# Single-residue changes in a minibinder against a Neisseria adhesin

Target, an adhesin from Neisseria: MMKKFLYMFLLFIPLSAYSGTYRVNKTGLLLQTKHLKNGNIQFDIYNSRNSGKNSLVQGVAKLKSGDLEINTDEETGLGYDVDEYIHDKNQCFISIRLDVEKGKKGSLKTSCPKQNELRHLNLPILKIK

Starting minibinder: LAPRERVTVTVNGETYEVDIVDLDDPDDPRYRATFRNLTNPGAPPLNGVDFQVSFIRPGDTPEDVGRKALQMVLKRLARQ

Predicted starting complex, target first:
Amino acid sequence: MMKKFLYMFLLFIPLSAYSGTYRVNKTGLLLQTKHLKNGNIQFDIYNSRNSGKNSLVQGVAKLKSGDLEINTDEETGLGYDVDEYIHDKNQCFISIRLDVEKGKKGSLKTSCPKQNELRHLNLPILKIK
Amino acid sequence: LAPRERVTVTVNGETYEVDIVDLDDPDDPRYRATFRNLTNPGAPPLNGVDFQVSFIRPGDTPEDVGRKALQMVLKRLARQ
């Protein structure tokens, strides 16, 4: 009884720590992320009214290696260390910067002329779930 | 902050030369700091760091900016 119950609990824990849903500040957009084993992220940017069925862009963003990046927290004015993930495909440039310590905040930069809502963004993001 | 600054800062008993350069990108205004360890020139090189103009607070000197940037890089290194 106890041994089987323990195994069932352990099986349900591992993967949720590597995903996130972020609100893009001052927009109706959401950003969904999932960390991949190779260190990159899978992402989906969509309008919150039409979640799941109306992705504006989805794909893989590659972890940028080399020099570091520091974002500034809008509320405190303090710098925070980020990892930067780049997706540059089909004339759509996307940079996702995620806080390395807790993953609760970051920023989204886009230049995607074929997507009106993503044409030119550079905005903070905040994790909601 | 001027387009190019070079300062000297000391952190944890080691003195660094810090070069701070405007990346000159009007769509994403940022600076890049790079570091050279003057106390231990043979030490492994530190990665540079890019930061937004908003990282610079009112009243910061170029030395203050260089020190803050260096401290962030050293903090990342200490975690790994």

All structures and binding effects described here were predicted by computation, and none was measured.

## 1. Alanine in place of binder Val53

The alanine variant was predicted to bind more strongly than the starting design and became the template for subsequent changes. Neither residue at this loop position touched the target consistently, so any benefit was probably indirect. Binder Gln52 gained a backbone hydrogen bond with target Ile70, and binder Asp27 gained hydrogen bonds to target His120 and Asn122.

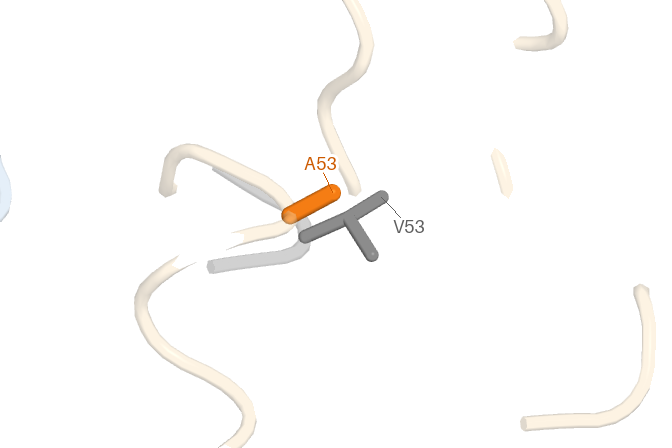
Alanine (orange) in place of binder Val53 (gray), with no target residue (blue in other close-ups) near enough to draw. Throughout, dashed lines are the polar contacts of just the one model drawn; the description keeps to bonds found in a majority of the models.

## 2. Phenylalanine in place of binder Arg76

Phenylalanine at this helix position seemed to hurt predicted binding. Arginine had rested against target Leu68 and Asp81 and formed a salt bridge with target Asp83. The ring kept only the Leu68 contact, suggesting that this acidic patch needed charge as well as nonpolar surface.

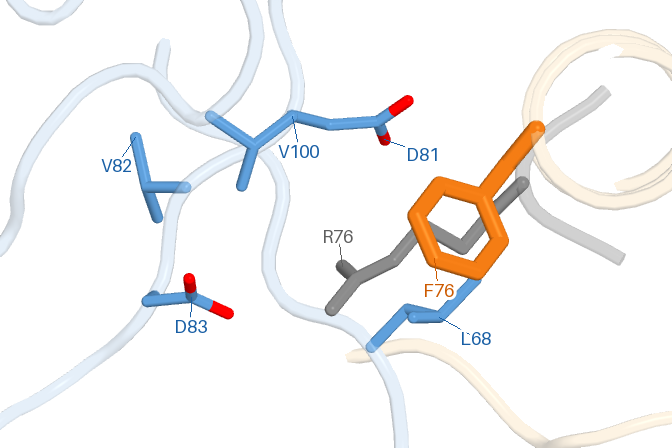
Phenylalanine in place of binder Arg76, with target Leu68, Asp81 and Asp83.

## 3. Proline in place of binder Gly48

With proline in this loop, modelled binding ended up far worse. Glycine had shared a backbone hydrogen bond with target Leu68, whereas the variant could not be placed reliably on the target. Proline's ring may have prevented the backbone conformation needed for that bond.

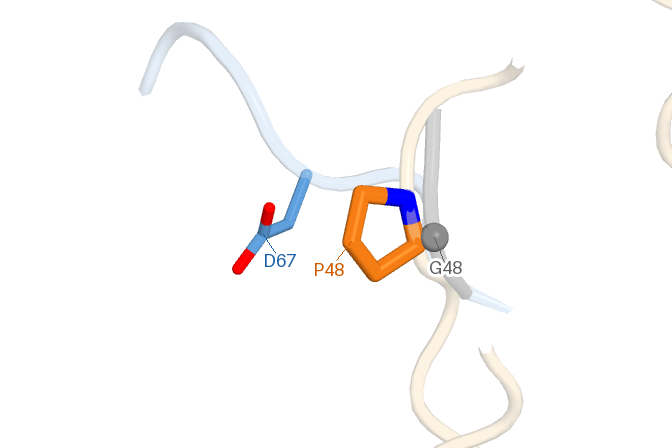
Proline in place of binder Gly48, overlaid on the template's pose, with target Asp67.

## 4. Alanine in place of binder Phe55

This loop change amounted to a large downgrade in predicted binding. The backbone hydrogen bond to target Thr72 survived, but the ring's contacts with target Ile70 and Gly79 disappeared. Covering that nonpolar surface was probably the main contribution of the phenylalanine.

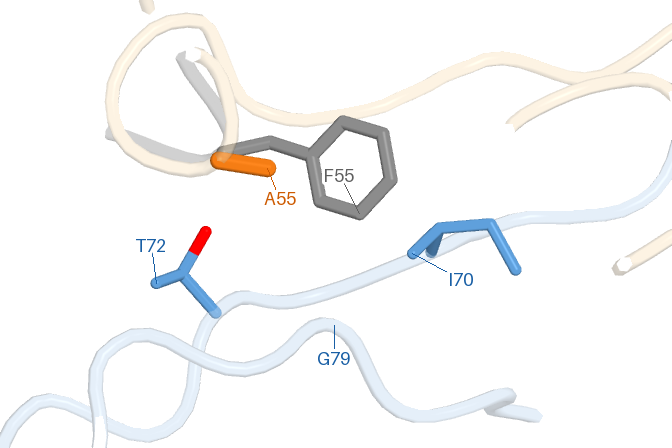
Alanine in place of binder Phe55, with target Ile70, Thr72 and Gly79.

## 5. Serine in place of binder Asp28

Computed affinity was severely compromised by serine. The loop aspartate had formed a salt bridge with target Lys109 and a hydrogen bond with target Asn122, and no dependable complex emerged without it. A short, neutral side chain presumably could not replace that charge pairing.

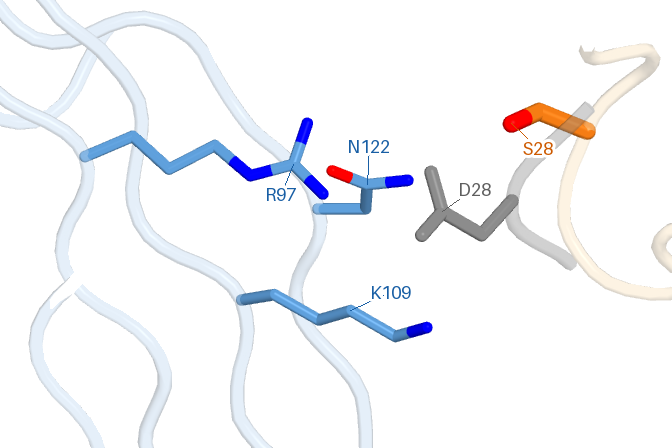
Serine in place of binder Asp28, with target Arg97, Lys109 and Asn122.

## 6. Leucine in place of binder Gly48

The leucine variant was predicted to bind far less strongly than the template. Its placement was uncertain, leaving the fate of the backbone bond to target Leu68 unknown. Together with the proline result, this suggested that the loop needed glycine's small size or conformational freedom.

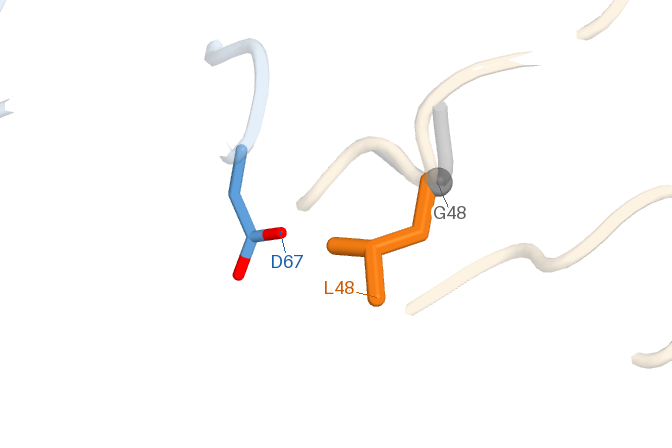
Leucine in place of binder Gly48, overlaid on the template's pose, with target Asp67.

## 7. Isoleucine in place of binder Arg79

Isoleucine appeared to harm modelled binding greatly. From the helix, arginine had formed salt bridges with target Asp81 and Glu101. A hydrocarbon side chain cannot pair with carboxylates, which may explain why the variant had no well-defined binding mode.

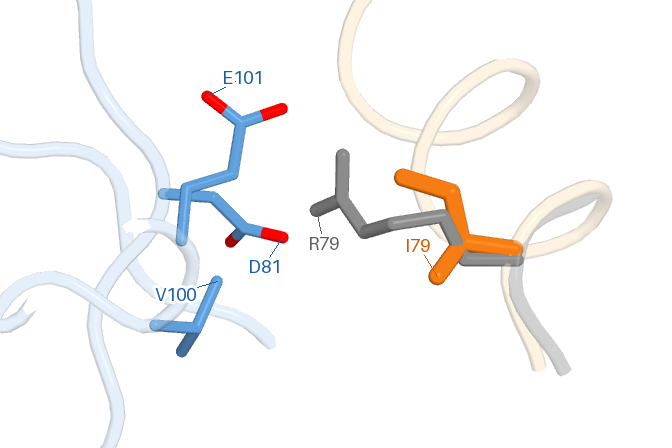
Isoleucine in place of binder Arg79, overlaid on the template's pose, with target Asp81, Val100 and Glu101.

## 8. Tyrosine in place of binder Arg57

As for tyrosine at this loop position, the binder was predicted to bind far worse. Tyrosine preserved arginine's contact with target Gly77 and added a hydrogen bond to its backbone, while binder Asp27 lost its bond to target His120. These small differences did not explain so large a decline.

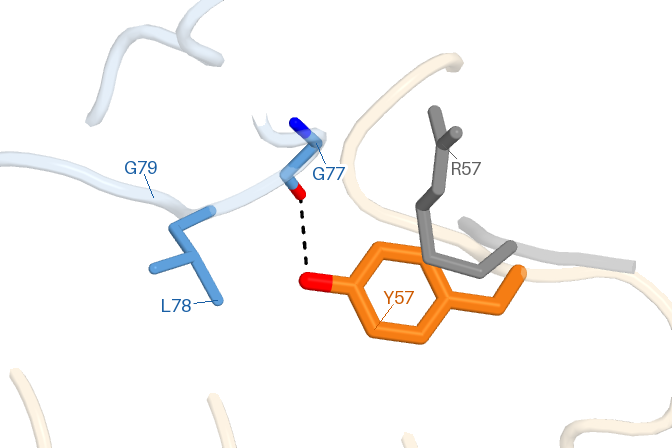
Tyrosine in place of binder Arg57, with target Gly77, Leu78 and Gly79.

## 9. Threonine in place of binder Arg79

Threonine represented a major downgrade in expected binding, and no trustworthy complex was obtained. Like isoleucine, it lacked the length and charge to bridge from the helix to target Asp81 and Glu101. A polar hydroxyl was apparently no substitute.

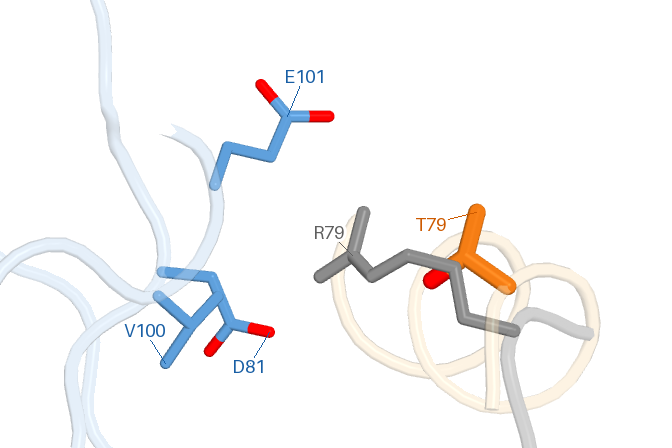
Threonine in place of binder Arg79, overlaid on the template's pose, with target Asp81, Val100 and Glu101.

## 10. Phenylalanine in place of binder Arg32

Predicted affinity was heavily compromised by this change in the binder's third strand. Arginine had formed a salt bridge with target Asp67. The variant's position on the target was unresolved, plausibly because the neutral ring left that acid without its partner.

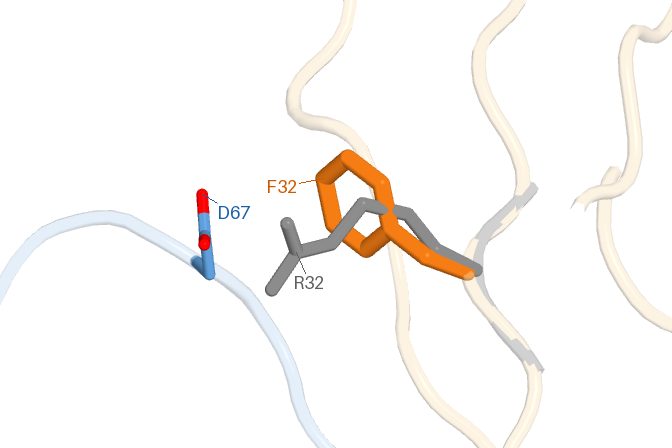
Phenylalanine in place of binder Arg32, overlaid on the template's pose, with target Asp67.

## 11. Tryptophan in place of binder Val73

The tryptophan variant was computed to bind much more weakly than the template. Valine had projected from the helix against target Leu68. The far larger indole probably did not fit there, although no reliable complex was available to confirm a clash.

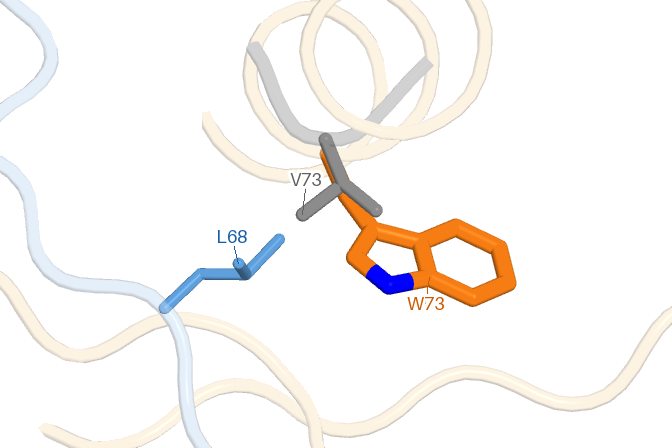
Tryptophan in place of binder Val73, overlaid on the template's pose, with target Leu68.

## 12. Aspartate in place of binder Ser54

Aspartate in this loop seemed to hurt predicted binding badly. Both residues touched target Thr72 and hydrogen-bonded to it, so the contacts offered no explanation. One possibility was the cost of partly removing water from a charged group.

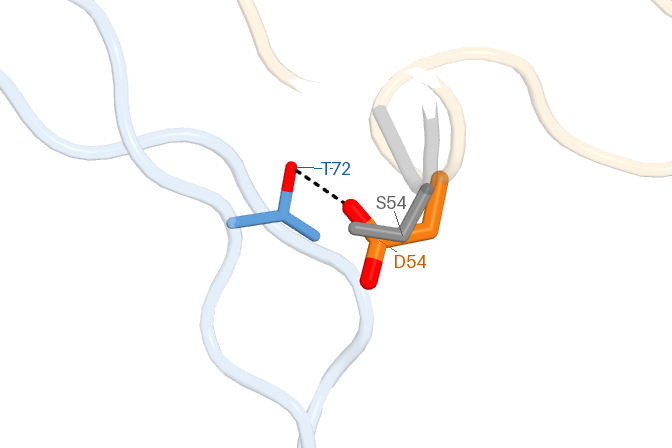
Aspartate in place of binder Ser54, with target Thr72.

## 13. Phenylalanine in place of binder Arg30

With phenylalanine at this third-strand position, computed binding ended up far worse, and the binder's placement was uncertain. Arginine had formed a salt bridge with target Glu69 while lying near the positive target Arg97. Losing the bridge, or accommodating the ring, apparently outweighed any relief of repulsion.

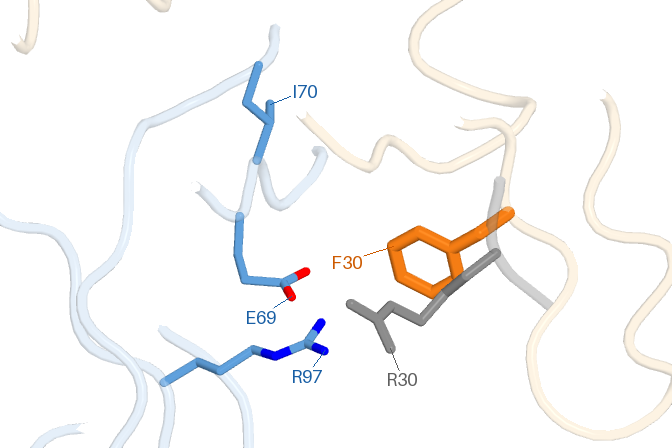
Phenylalanine in place of binder Arg30, with target Glu69, Ile70 and Arg97.

## 14. Asparagine in place of binder Asp50

Asparagine was an upgrade to predicted binding and joined Ala53 in the template. In the binder's fourth strand, aspartate had held a negative charge near target Asp67 and Glu69. Asparagine kept the backbone hydrogen bonds with target Leu68 and Ile70, and also touched and hydrogen-bonded to Glu69. The similarly sized amide thus appeared to turn repulsion into attraction without disturbing the strand pairing, although binder Asp27 lost its bonds to target His120 and Asn122.

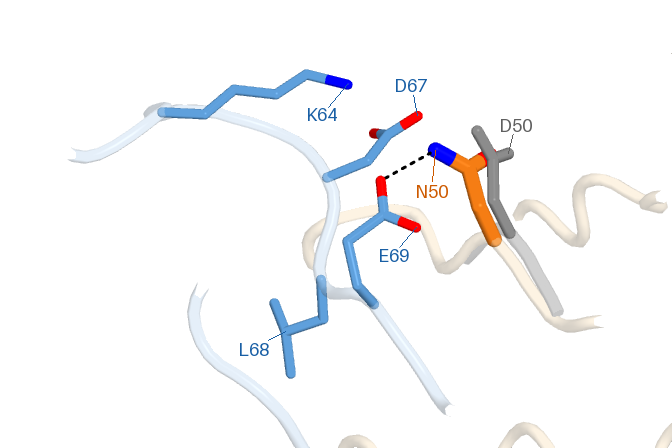
Asparagine in place of binder Asp50, with target Lys64, Asp67, Leu68 and Glu69.

## 15. Proline in place of binder Asn47

Modelled affinity was improved by proline, which was carried into the template. This loop position kept its contact with target Leu68 but lost a hydrogen bond to the backbone of target Gly66. Binder Asp25 gained a salt bridge with target Lys109, and binder Asp27 regained its bonds to target His120 and Asn122, while binder Lys75 lost its bridge to target Glu101. Proline may have stiffened the loop in a suitable shape.

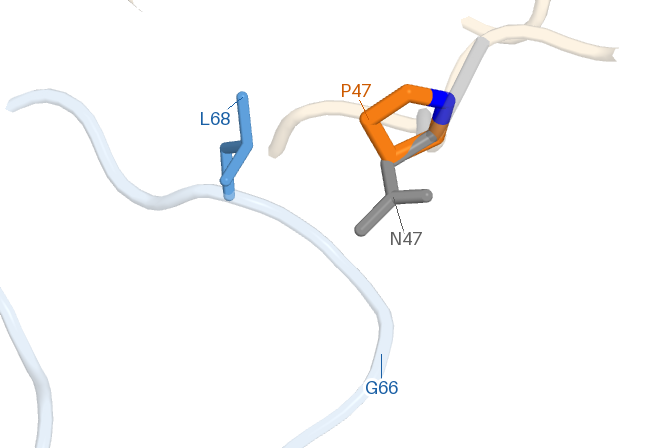
Proline in place of binder Asn47, with target Gly66 and Leu68.

## 16. Tyrosine in place of binder Gln52

The tyrosine variant was predicted to bind less strongly than the template. Glutamine, in the fourth strand, had touched target Asn71 and hydrogen-bonded to the backbones of target Ile70 and Thr72. Tyrosine exchanged these contacts for a hydrogen bond to target Arg97, and binder Asp25 and Asp27 lost contacts with target Lys109 and His120, respectively. The bulky ring may have loosened the strand pairing.

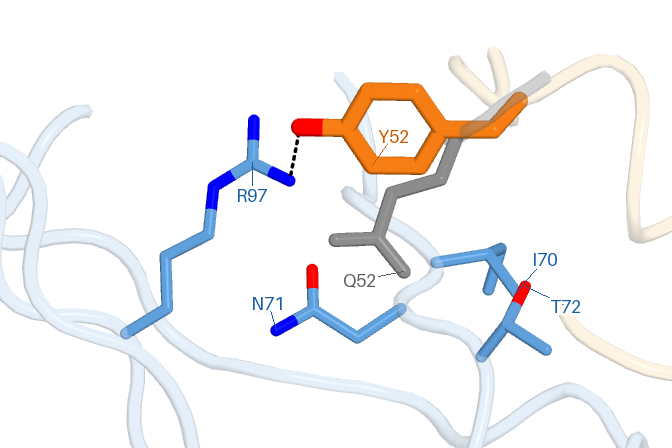
Tyrosine in place of binder Gln52, with target Ile70, Asn71, Thr72 and Arg97.

## 17. Leucine in place of binder Phe51

Leucine in the fourth strand seemed to impair computed binding. Both side chains lay against target Ile70, so the contacts did not account for the difference. The larger ring may have filled the space better or supported the binder's fold.

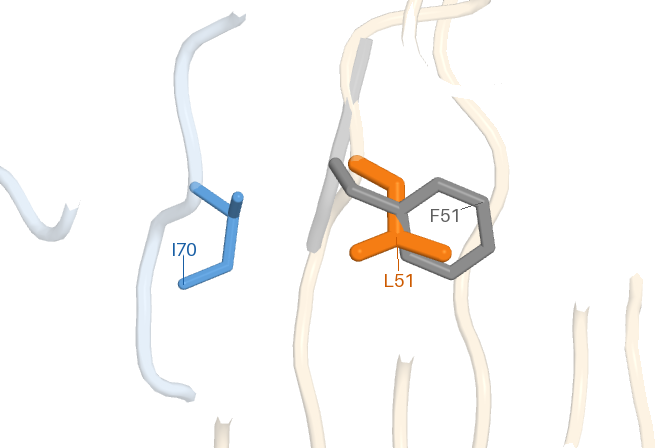
Leucine in place of binder Phe51, with target Ile70.

## Final design and target preferences

The best design carried Pro47, Asn50 and Ala53 and was predicted to bind far better than the starting design, with a confidently modelled interface.

Final sequence: LAPRERVTVTVNGETYEVDIVDLDDPDDPRYRATFRNLTNPGAPPLPGVNFQASFIRPGDTPEDVGRKALQMVLKRLARQ

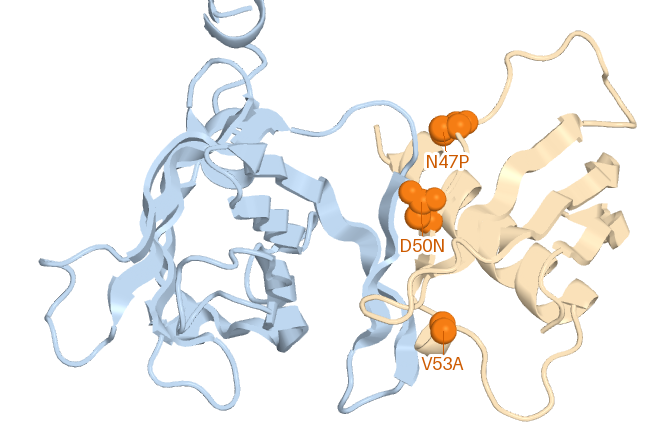
The final complex, with the target pale blue, the binder pale orange and the changed side chains as orange spheres.

The predictions favored a binder whose Gly48, Asn50 and Gln52 paired backbone to backbone with target Leu68 and Ile70. In the binder, position 48 preferred glycine, position 50 a neutral amide and position 52 glutamine over tyrosine, while proline at 47 and alanine at 53 suited the flanking loops. Nonpolar binder residues Val49, Phe51, Phe55, Met72 and Val73 covered the same two target residues, with aromatic rings preferred at 51 and 55 and a compact side chain at 73.

Around this core, the predictions favored complementary charges. Binder Arg30 and Arg32 met target Glu69 and Asp67, binder Arg76 and Arg79 met target Asp81, Asp83 and Glu101, and binder Asp28 met target Arg97 and Lys109. They disfavored neutralizing these binder residues, enlarging binder positions 48 or 73, and placing an acid at binder positions 50 or 54. Tyrosine at binder position 57 was also disfavored, despite its added hydrogen bond.